Q: What chemical problem does this site pose for a binder?

A: The target is a ricin B lectin domain-containing protein from Psilocybe. The site is almost all loops, with greasy isoleucines and prolines beside charged side chains and exposed backbone. A binder has to cover the nonpolar patches while satisfying their polar neighbors. Every structure and binding change here is a computational prediction, not an observation.

Q: The target sequence is: MSLSNGNYLIRAVPQNVSWPFAGGNYATRNELNSPIIVQTKITTDDSAQVWRVVADSATPNTYKITQPTIPNIHIGPVIGGFGLDSSSNNVVFSPSILDWVLTQVDATANTYIIQEQAHEIGSINAITVSNTNLVVQQIALGANKDPLPQWQFISNNDLD

The starting design, a 64-residue helical minibinder, is: SKDERKAFRYFARIAAATFLENGVNFTWEEFLEKLARGGYKLDEKAKKIVRRAFYAALEIAKRQ

Rate A7S, R13L and G39M together as a modification to its binding.

A: Very harmful, most likely. The model can no longer place the binder reliably. In the first helix, Ala7 lies against target Ile70 and Ile73, and Arg13 forms salt bridges with target Asp46 and Asp158. Serine is more polar and leucine has no charge, while methionine adds bulk at the binder's loop residue Gly39. Any of these could be responsible.

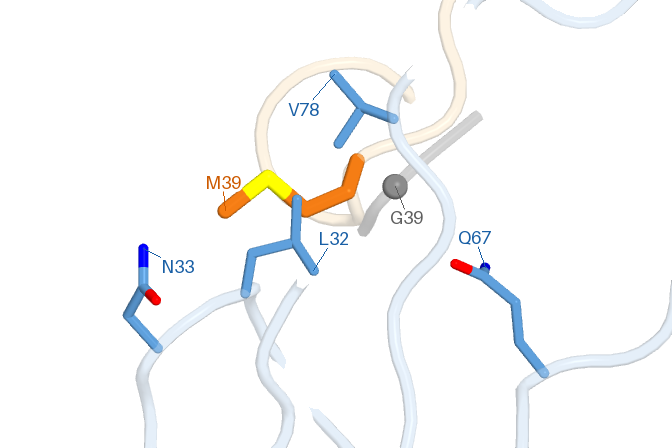
G39M laid onto the earlier pose near target Leu32, Gln67 and Val78, with the old side chain gray, the new one orange and target residues blue. These views use one predicted model apiece and draw its polar contacts as dashes; a bond that most other predictions lack is treated as absent in the text.

Q: Would you keep the L20E, G38L variant or drop it?

A: Drop it; predicted binding suffers badly, with no dependable pose. The binder's Leu20 has no lasting contact to lose, while its Gly38, in the second helix, hydrogen-bonds through its backbone to target Gln67. These contacts don't reveal which swap matters.

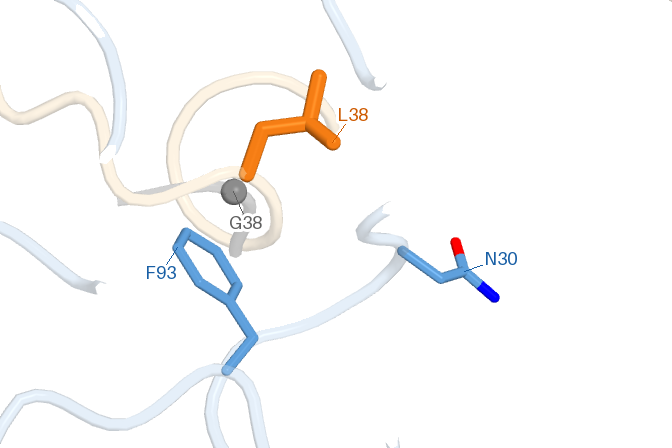
G38L with target Asn30 and Phe93.

Q: What is the expected affinity change for Y10R, F11Y and Y40F?

A: A large predicted decrease, and the pose becomes uncertain. The binder's Tyr10 hydrogen-bonds to target Arg29 and touches Ser47, Ile70 and Leu159, so arginine there might meet a like charge. In the binder's loop, Y40F removes the hydroxyl from a residue that hydrogen-bonds to target Pro68's backbone. Binder Phe11 has no regular partner.

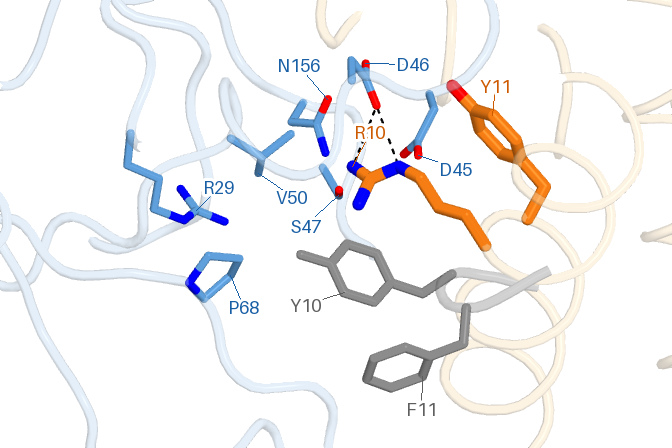
Y10R and F11Y with target Arg29, Asp46, Ser47 and Pro68.

Q: Statement: A7M, R13N and D43G would impair recognition of the target. True?

A: True, predicted recognition is severely impaired, and no convincing complex emerges. Methionine needs more room than alanine beside target Ile70 and Ile73, and asparagine cannot replace the salt bridges of binder Arg13. D43G may loosen the binder's loop, though Asp43 makes no consistent contact.

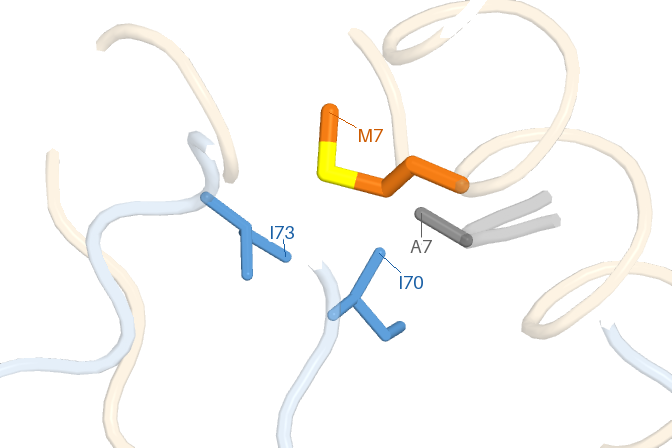
A7M with target Ile70 and Ile73.

Q: In terms of binding, is E21H with D43Y an improvement or a regression over the running best?

A: A predicted improvement, and both swaps carry forward. Neither old residue holds the target. Now the binder's Tyr43 lies against target His74, Gly76 and Pro77 and makes a backbone-to-backbone hydrogen bond with Ile75. Binder Leu42 also reaches that isoleucine, binder Asp3 gains target Ile73, and His21 grazes target Thr44. A flat ring suits a glycine-proline surface, which plausibly helps, though the swaps aren't separated.

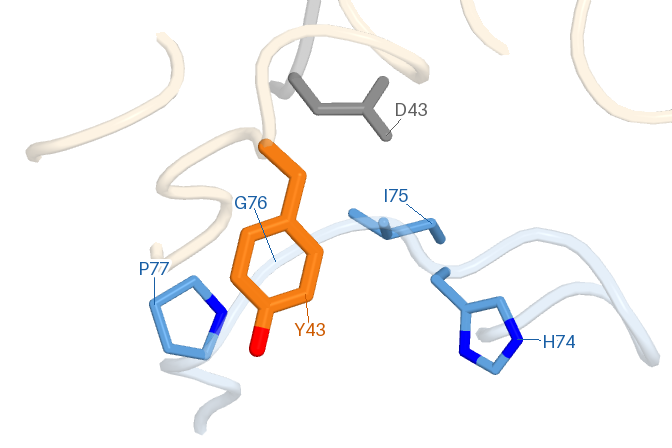
D43Y with target His74, Ile75, Gly76 and Pro77.

Q: Up, down or flat: how do Y10D, A36Y and A46T affect binding?

A: Sharply down in the prediction, with no trustworthy placement. Aspartate at binder position 10 gives up the ring that covers target Pro68 and Leu159. The other swaps enlarge alanines, one skimming target Leu32 and one, in the third helix, resting on Ile75. Lost coverage and crowding are both possible.

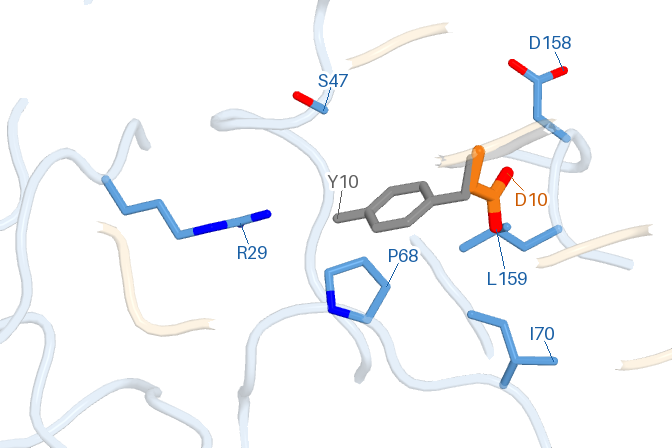
Y10D laid onto the earlier pose near target Arg29, Ser47, Pro68 and Leu159.

Q: Rate A7G, Y10L and L20R as a modification.

A: Very harmful, most likely; the binder finds no settled position. Leucine keeps binder position 10 nonpolar but cannot make tyrosine's hydrogen bond to target Arg29. Glycine may weaken the first helix where Ala7 brushes the target. Binder Leu20 has no stable contact, so its part is unclear.

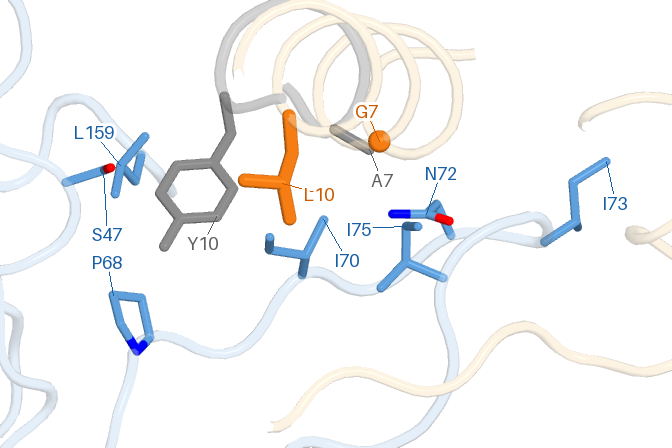
Y10L and A7G with target Pro68, Ile70, Ile73 and Leu159.

Q: Would you keep D3Y with A17E or drop it?

A: Drop it; predicted binding suffers, though a pose survives. The binder's Tyr3 touches target Ile70, Pro71, Asn72 and Ile73 but loses aspartate's hydrogen bond to Asn72. Glu17 gains a hydrogen bond to target Thr44, yet puts negative charge beside Asp45, where alanine sits without conflict. Binder Arg13 also loses its salt bridge to target Asp158. Charge repulsion may be part of the cost.

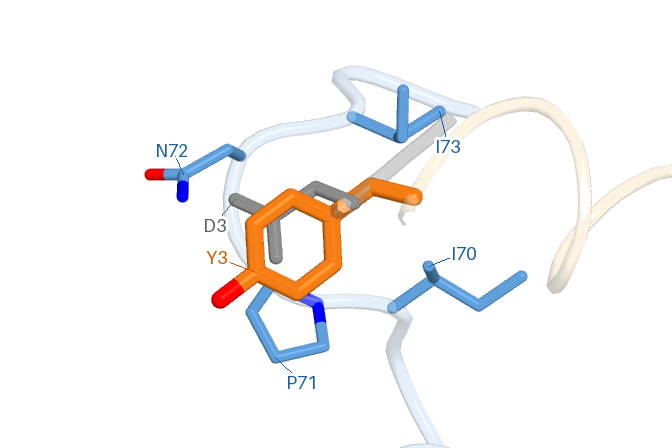
D3Y with target Ile70, Pro71, Asn72 and Ile73.

Q: What affinity change is expected for G38T with A46L?

A: A large computed decrease, with the docking left in doubt. Threonine branches right beside the backbone that binder Gly38 uses to bond with target Gln67. Leucine may overfill the space between binder Ala46 and target Ile75. Either could disturb the fit.

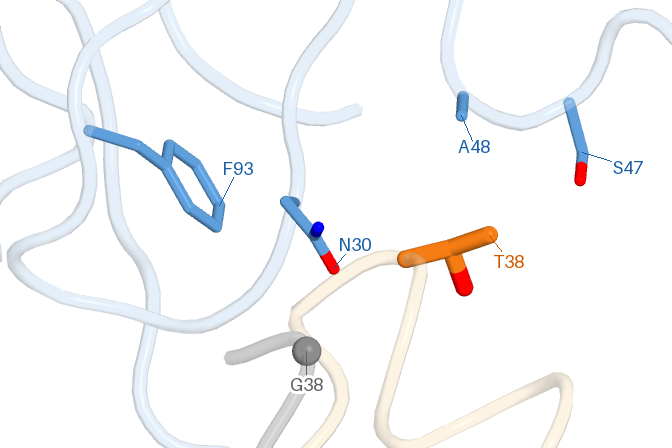
G38T with target Asn30, Ser47, Ala48 and Phe93.

Q: Statement: A7I, A36L and G39V would impair recognition. True?

A: True, and heavily so in the model, which yields no credible pose. All three enlarge small binder residues that only skim the target: Ala7 by Ile70 and Ile73, Ala36 by Leu32, and Gly39 by Leu32, Gln67 and Phe93, among others. Light contact needn't mean spare room, and the loop may also need glycine's flexibility.

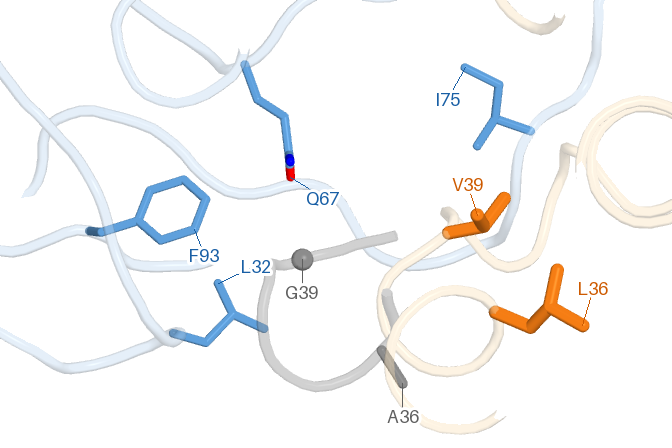
G39V and A36L laid onto the earlier pose near target Leu32, Gln67, Ile75 and Phe93.

Q: Is D3E, Y10F and Y40I an improvement or a regression over the running best?

A: A large predicted regression, without a reliable complex. Binder position 10 keeps its ring but loses the hydroxyl that can bond to target Arg29. Isoleucine removes both ring and hydroxyl from binder Tyr40, which meets target Gln67, Pro68 and Ile75. Glutamate lengthens the side chain bonded to target Asn72. Polar geometry may matter at any of these spots.

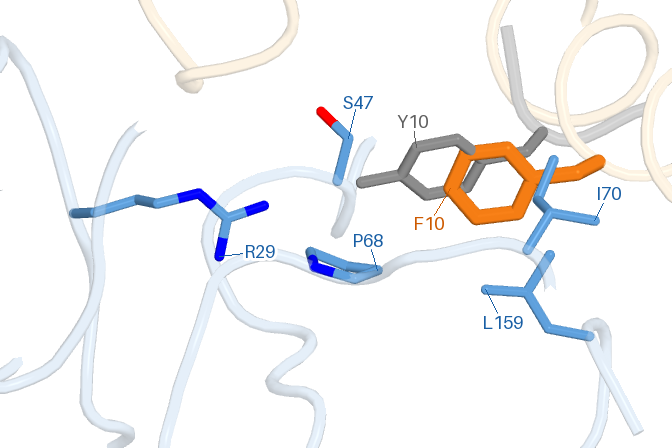
Y10F with target Arg29, Ser47, Pro68, Ile70 and Leu159.

Q: Up, down or flat for D3P, G39E and Y43F?

A: Far down, as modelled, and the placement is unresolved. Proline cannot reproduce binder Asp3's side-chain bond to target Asn72, and glutamate brings bulk and charge near target Leu32 and Phe93. Phenylalanine could in principle keep binder Tyr43's ring and backbone contacts, but its own effect is hidden.

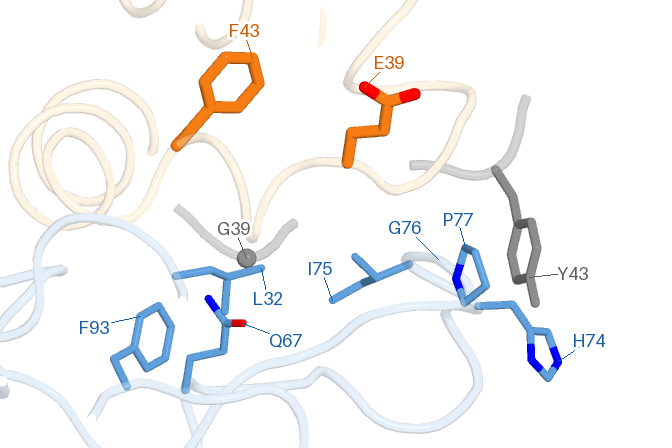
G39E and Y43F laid onto the earlier pose near target Leu32, His74, Pro77 and Phe93.

Q: Rate E30Q, G38L and K41E as a modification.

A: Strongly beneficial, most likely, and all three carry forward. Binder position 38 trades its backbone bond to target Gln67 for one to Arg29, and the leucine nestles against Ser47 and Ala48. Binder position 30 stays off the target, and 41 still only brushes the loop around target Gly76. Elsewhere, binder Phe11 gains target Ile70 and His21 bonds to Thr44, while binder Lys6 releases Leu159 and Asp3 leaves Ile70.

Leucine may be filling a hollow, but no variant isolates it. The same swap fares badly with L20E on the starting design, so context appears to matter.

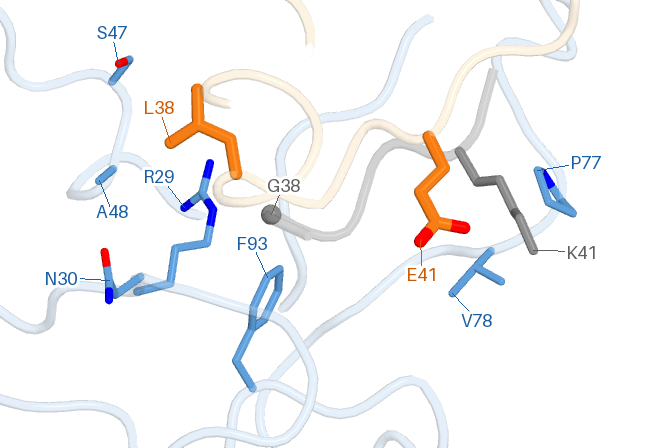
G38L and K41E with target Arg29, Ser47, Ala48 and Pro77.

Q: Would you keep L42Y with Y43L or drop it?

A: Drop it; predicted binding suffers greatly. Exchanging these neighbors pulls binder position 42 off target Ile75, and Leu43 merely grazes that residue, losing tyrosine's backbone bond and its spread over His74 to Pro77. Binder His21 and Tyr40 lose packing too, although Arg37 gains target Glu31. The loop seems to need each shape in its own place.

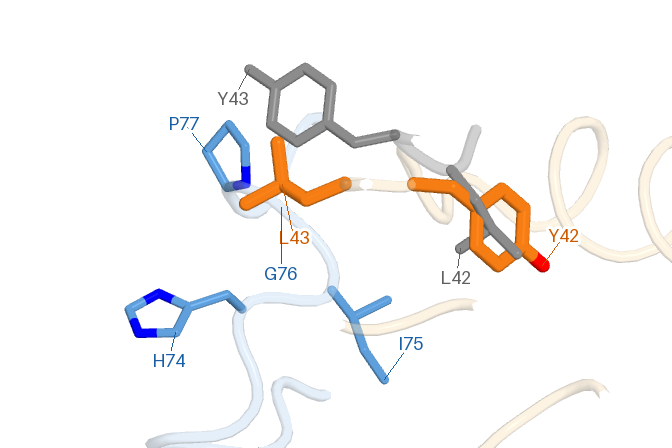
Y43L and L42Y with target His74, Ile75, Gly76 and Pro77.

Q: What is the expected affinity change for H21Y, K34E and L42I?

A: A steep predicted decrease, with no clear binding mode. The binder's Lys34 forms a salt bridge with target Asp45, which glutamate would probably repel. Tyrosine may also be too large to keep binder His21's bond to target Thr44, and isoleucine reshapes the contact with target Ile75.

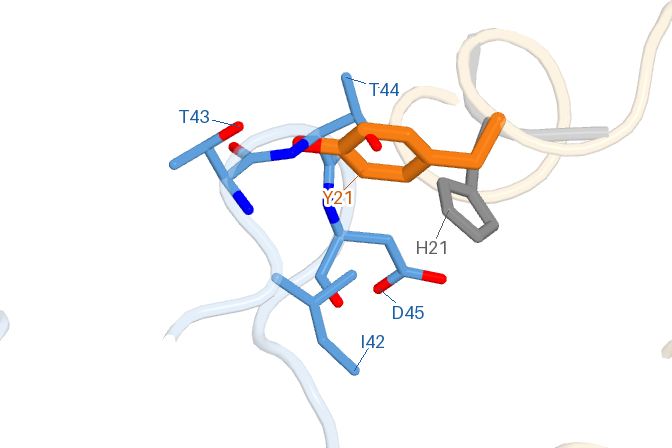
H21Y laid onto the earlier pose near target Ile42, Thr44 and Asp45.

Q: Statement: F11L, L38I and E41Q would impair recognition. True?

A: True, predicted recognition is greatly impaired. The binder's Leu11 keeps target Ile70 but misses Ile75, which phenylalanine reaches. Ile38 leaves target Ser47 and Ala48, and its backbone bond reverts from Arg29 to Gln67. Gln41 stays peripheral. Binder Asp3 and Ile14 also lose packing, while Tyr40 gains target Ile70. Shape, beyond greasiness, appears to count.

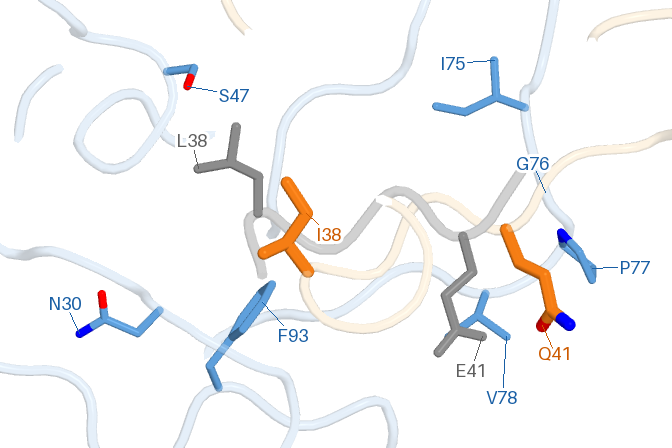
L38I and E41Q with target Ser47, Ile75, Pro77 and Phe93.

Q: Is E41D with L42H an improvement or a regression over the running best?

A: A major predicted regression; the model cannot settle on a pose. Histidine puts a polar ring where binder Leu42 meets target Ile75, probably a poorer match. Aspartate shortens a binder residue with only glancing contacts, though it could alter the loop's shape.

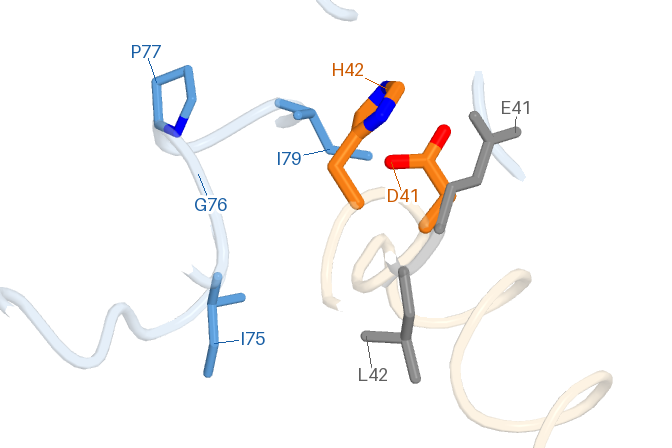
L42H and E41D with target Ile75, Gly76, Pro77 and Ile79.

Q: Up, down or flat for L20K, H21K and K34R?

A: Well down in the prediction. The old binder residues hold target Thr44 and Asp45, and none of the new ones keeps a lasting contact, not even arginine with its conserved charge. Binder Phe11 and Leu38 lose contacts as well, despite gains at Lys6, Tyr10 and Arg37. Positive charge alone seems insufficient for this acidic patch.

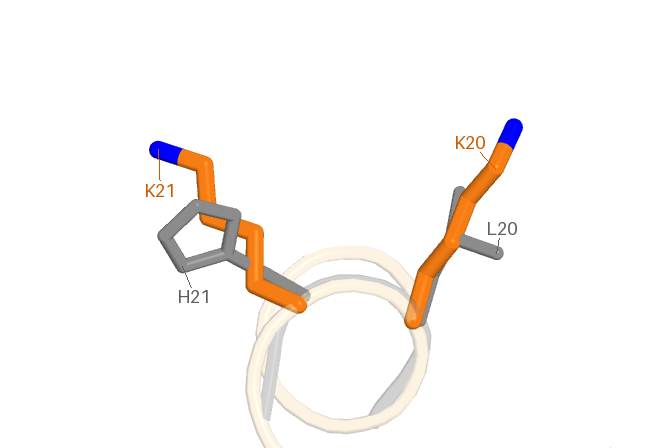
H21K and L20K with the old binder laid onto the new pose, and no target residue close enough to draw.

Q: Rate A17E, E41N and Y43F as a modification.

A: Very harmful, most likely, with no believable pose. Glutamate again replaces binder Ala17 beside target Asp45, so repulsion is a reasonable suspect. The other swaps remove a peripheral charge and the hydroxyl of binder Tyr43, and their shares can't be separated.

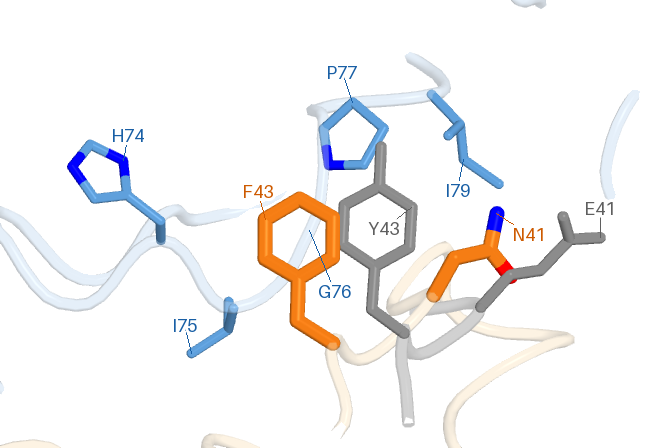
Y43F and E41N with target His74, Ile75, Gly76 and Pro77.

Q: Which design is best overall?

A: The one carrying E21H, E30Q, G38L, K41E and D43Y. It is predicted to bind far better than the start, with a confidently modelled interface.

Its sequence is: SKDERKAFRYFARIAAATFLHNGVNFTWEQFLEKLARLGYELYEKAKKIVRRAFYAALEIAKRQ

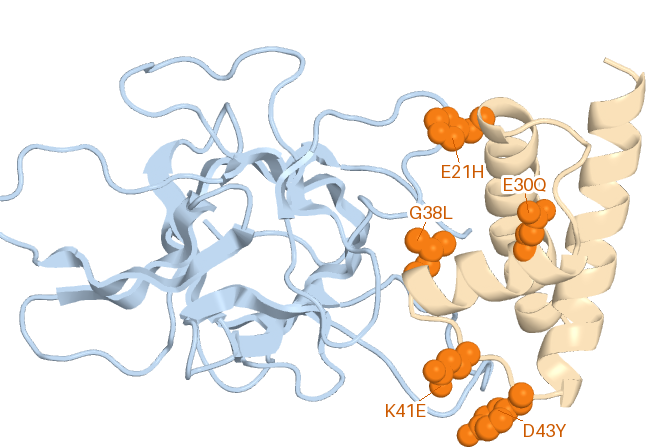
The whole final complex, with the target pale blue, the binder pale orange and side chains that differ from the start as orange spheres.

Q: What does this target want from a binder?

A: The predictions favor aromatic and nonpolar cover along the target loop from Pro68 to Pro77, supplied by the binder's Tyr10, Phe11, Tyr40, Leu42 and Tyr43. Hydrogen bonds secure it, from binder Asp3 to target Asn72, Tyr40 to Pro68's backbone, and Tyr43's backbone to Ile75. Around target Thr44 and Asp45, they favor binder Leu20 for packing, His21 for hydrogen bonding and Lys34 for a salt bridge. Binder Leu38 fits against target Ser47 and Ala48, while binder positions 7, 17, 39 and 46 stay small.

They disfavor acidic side chains near target Asp45, branching next to the backbone at binder position 38, replacing the interface tyrosines, and polar or rearranged residues against target Ile75. Because the swaps come in groups, these preferences remain inferences about each position.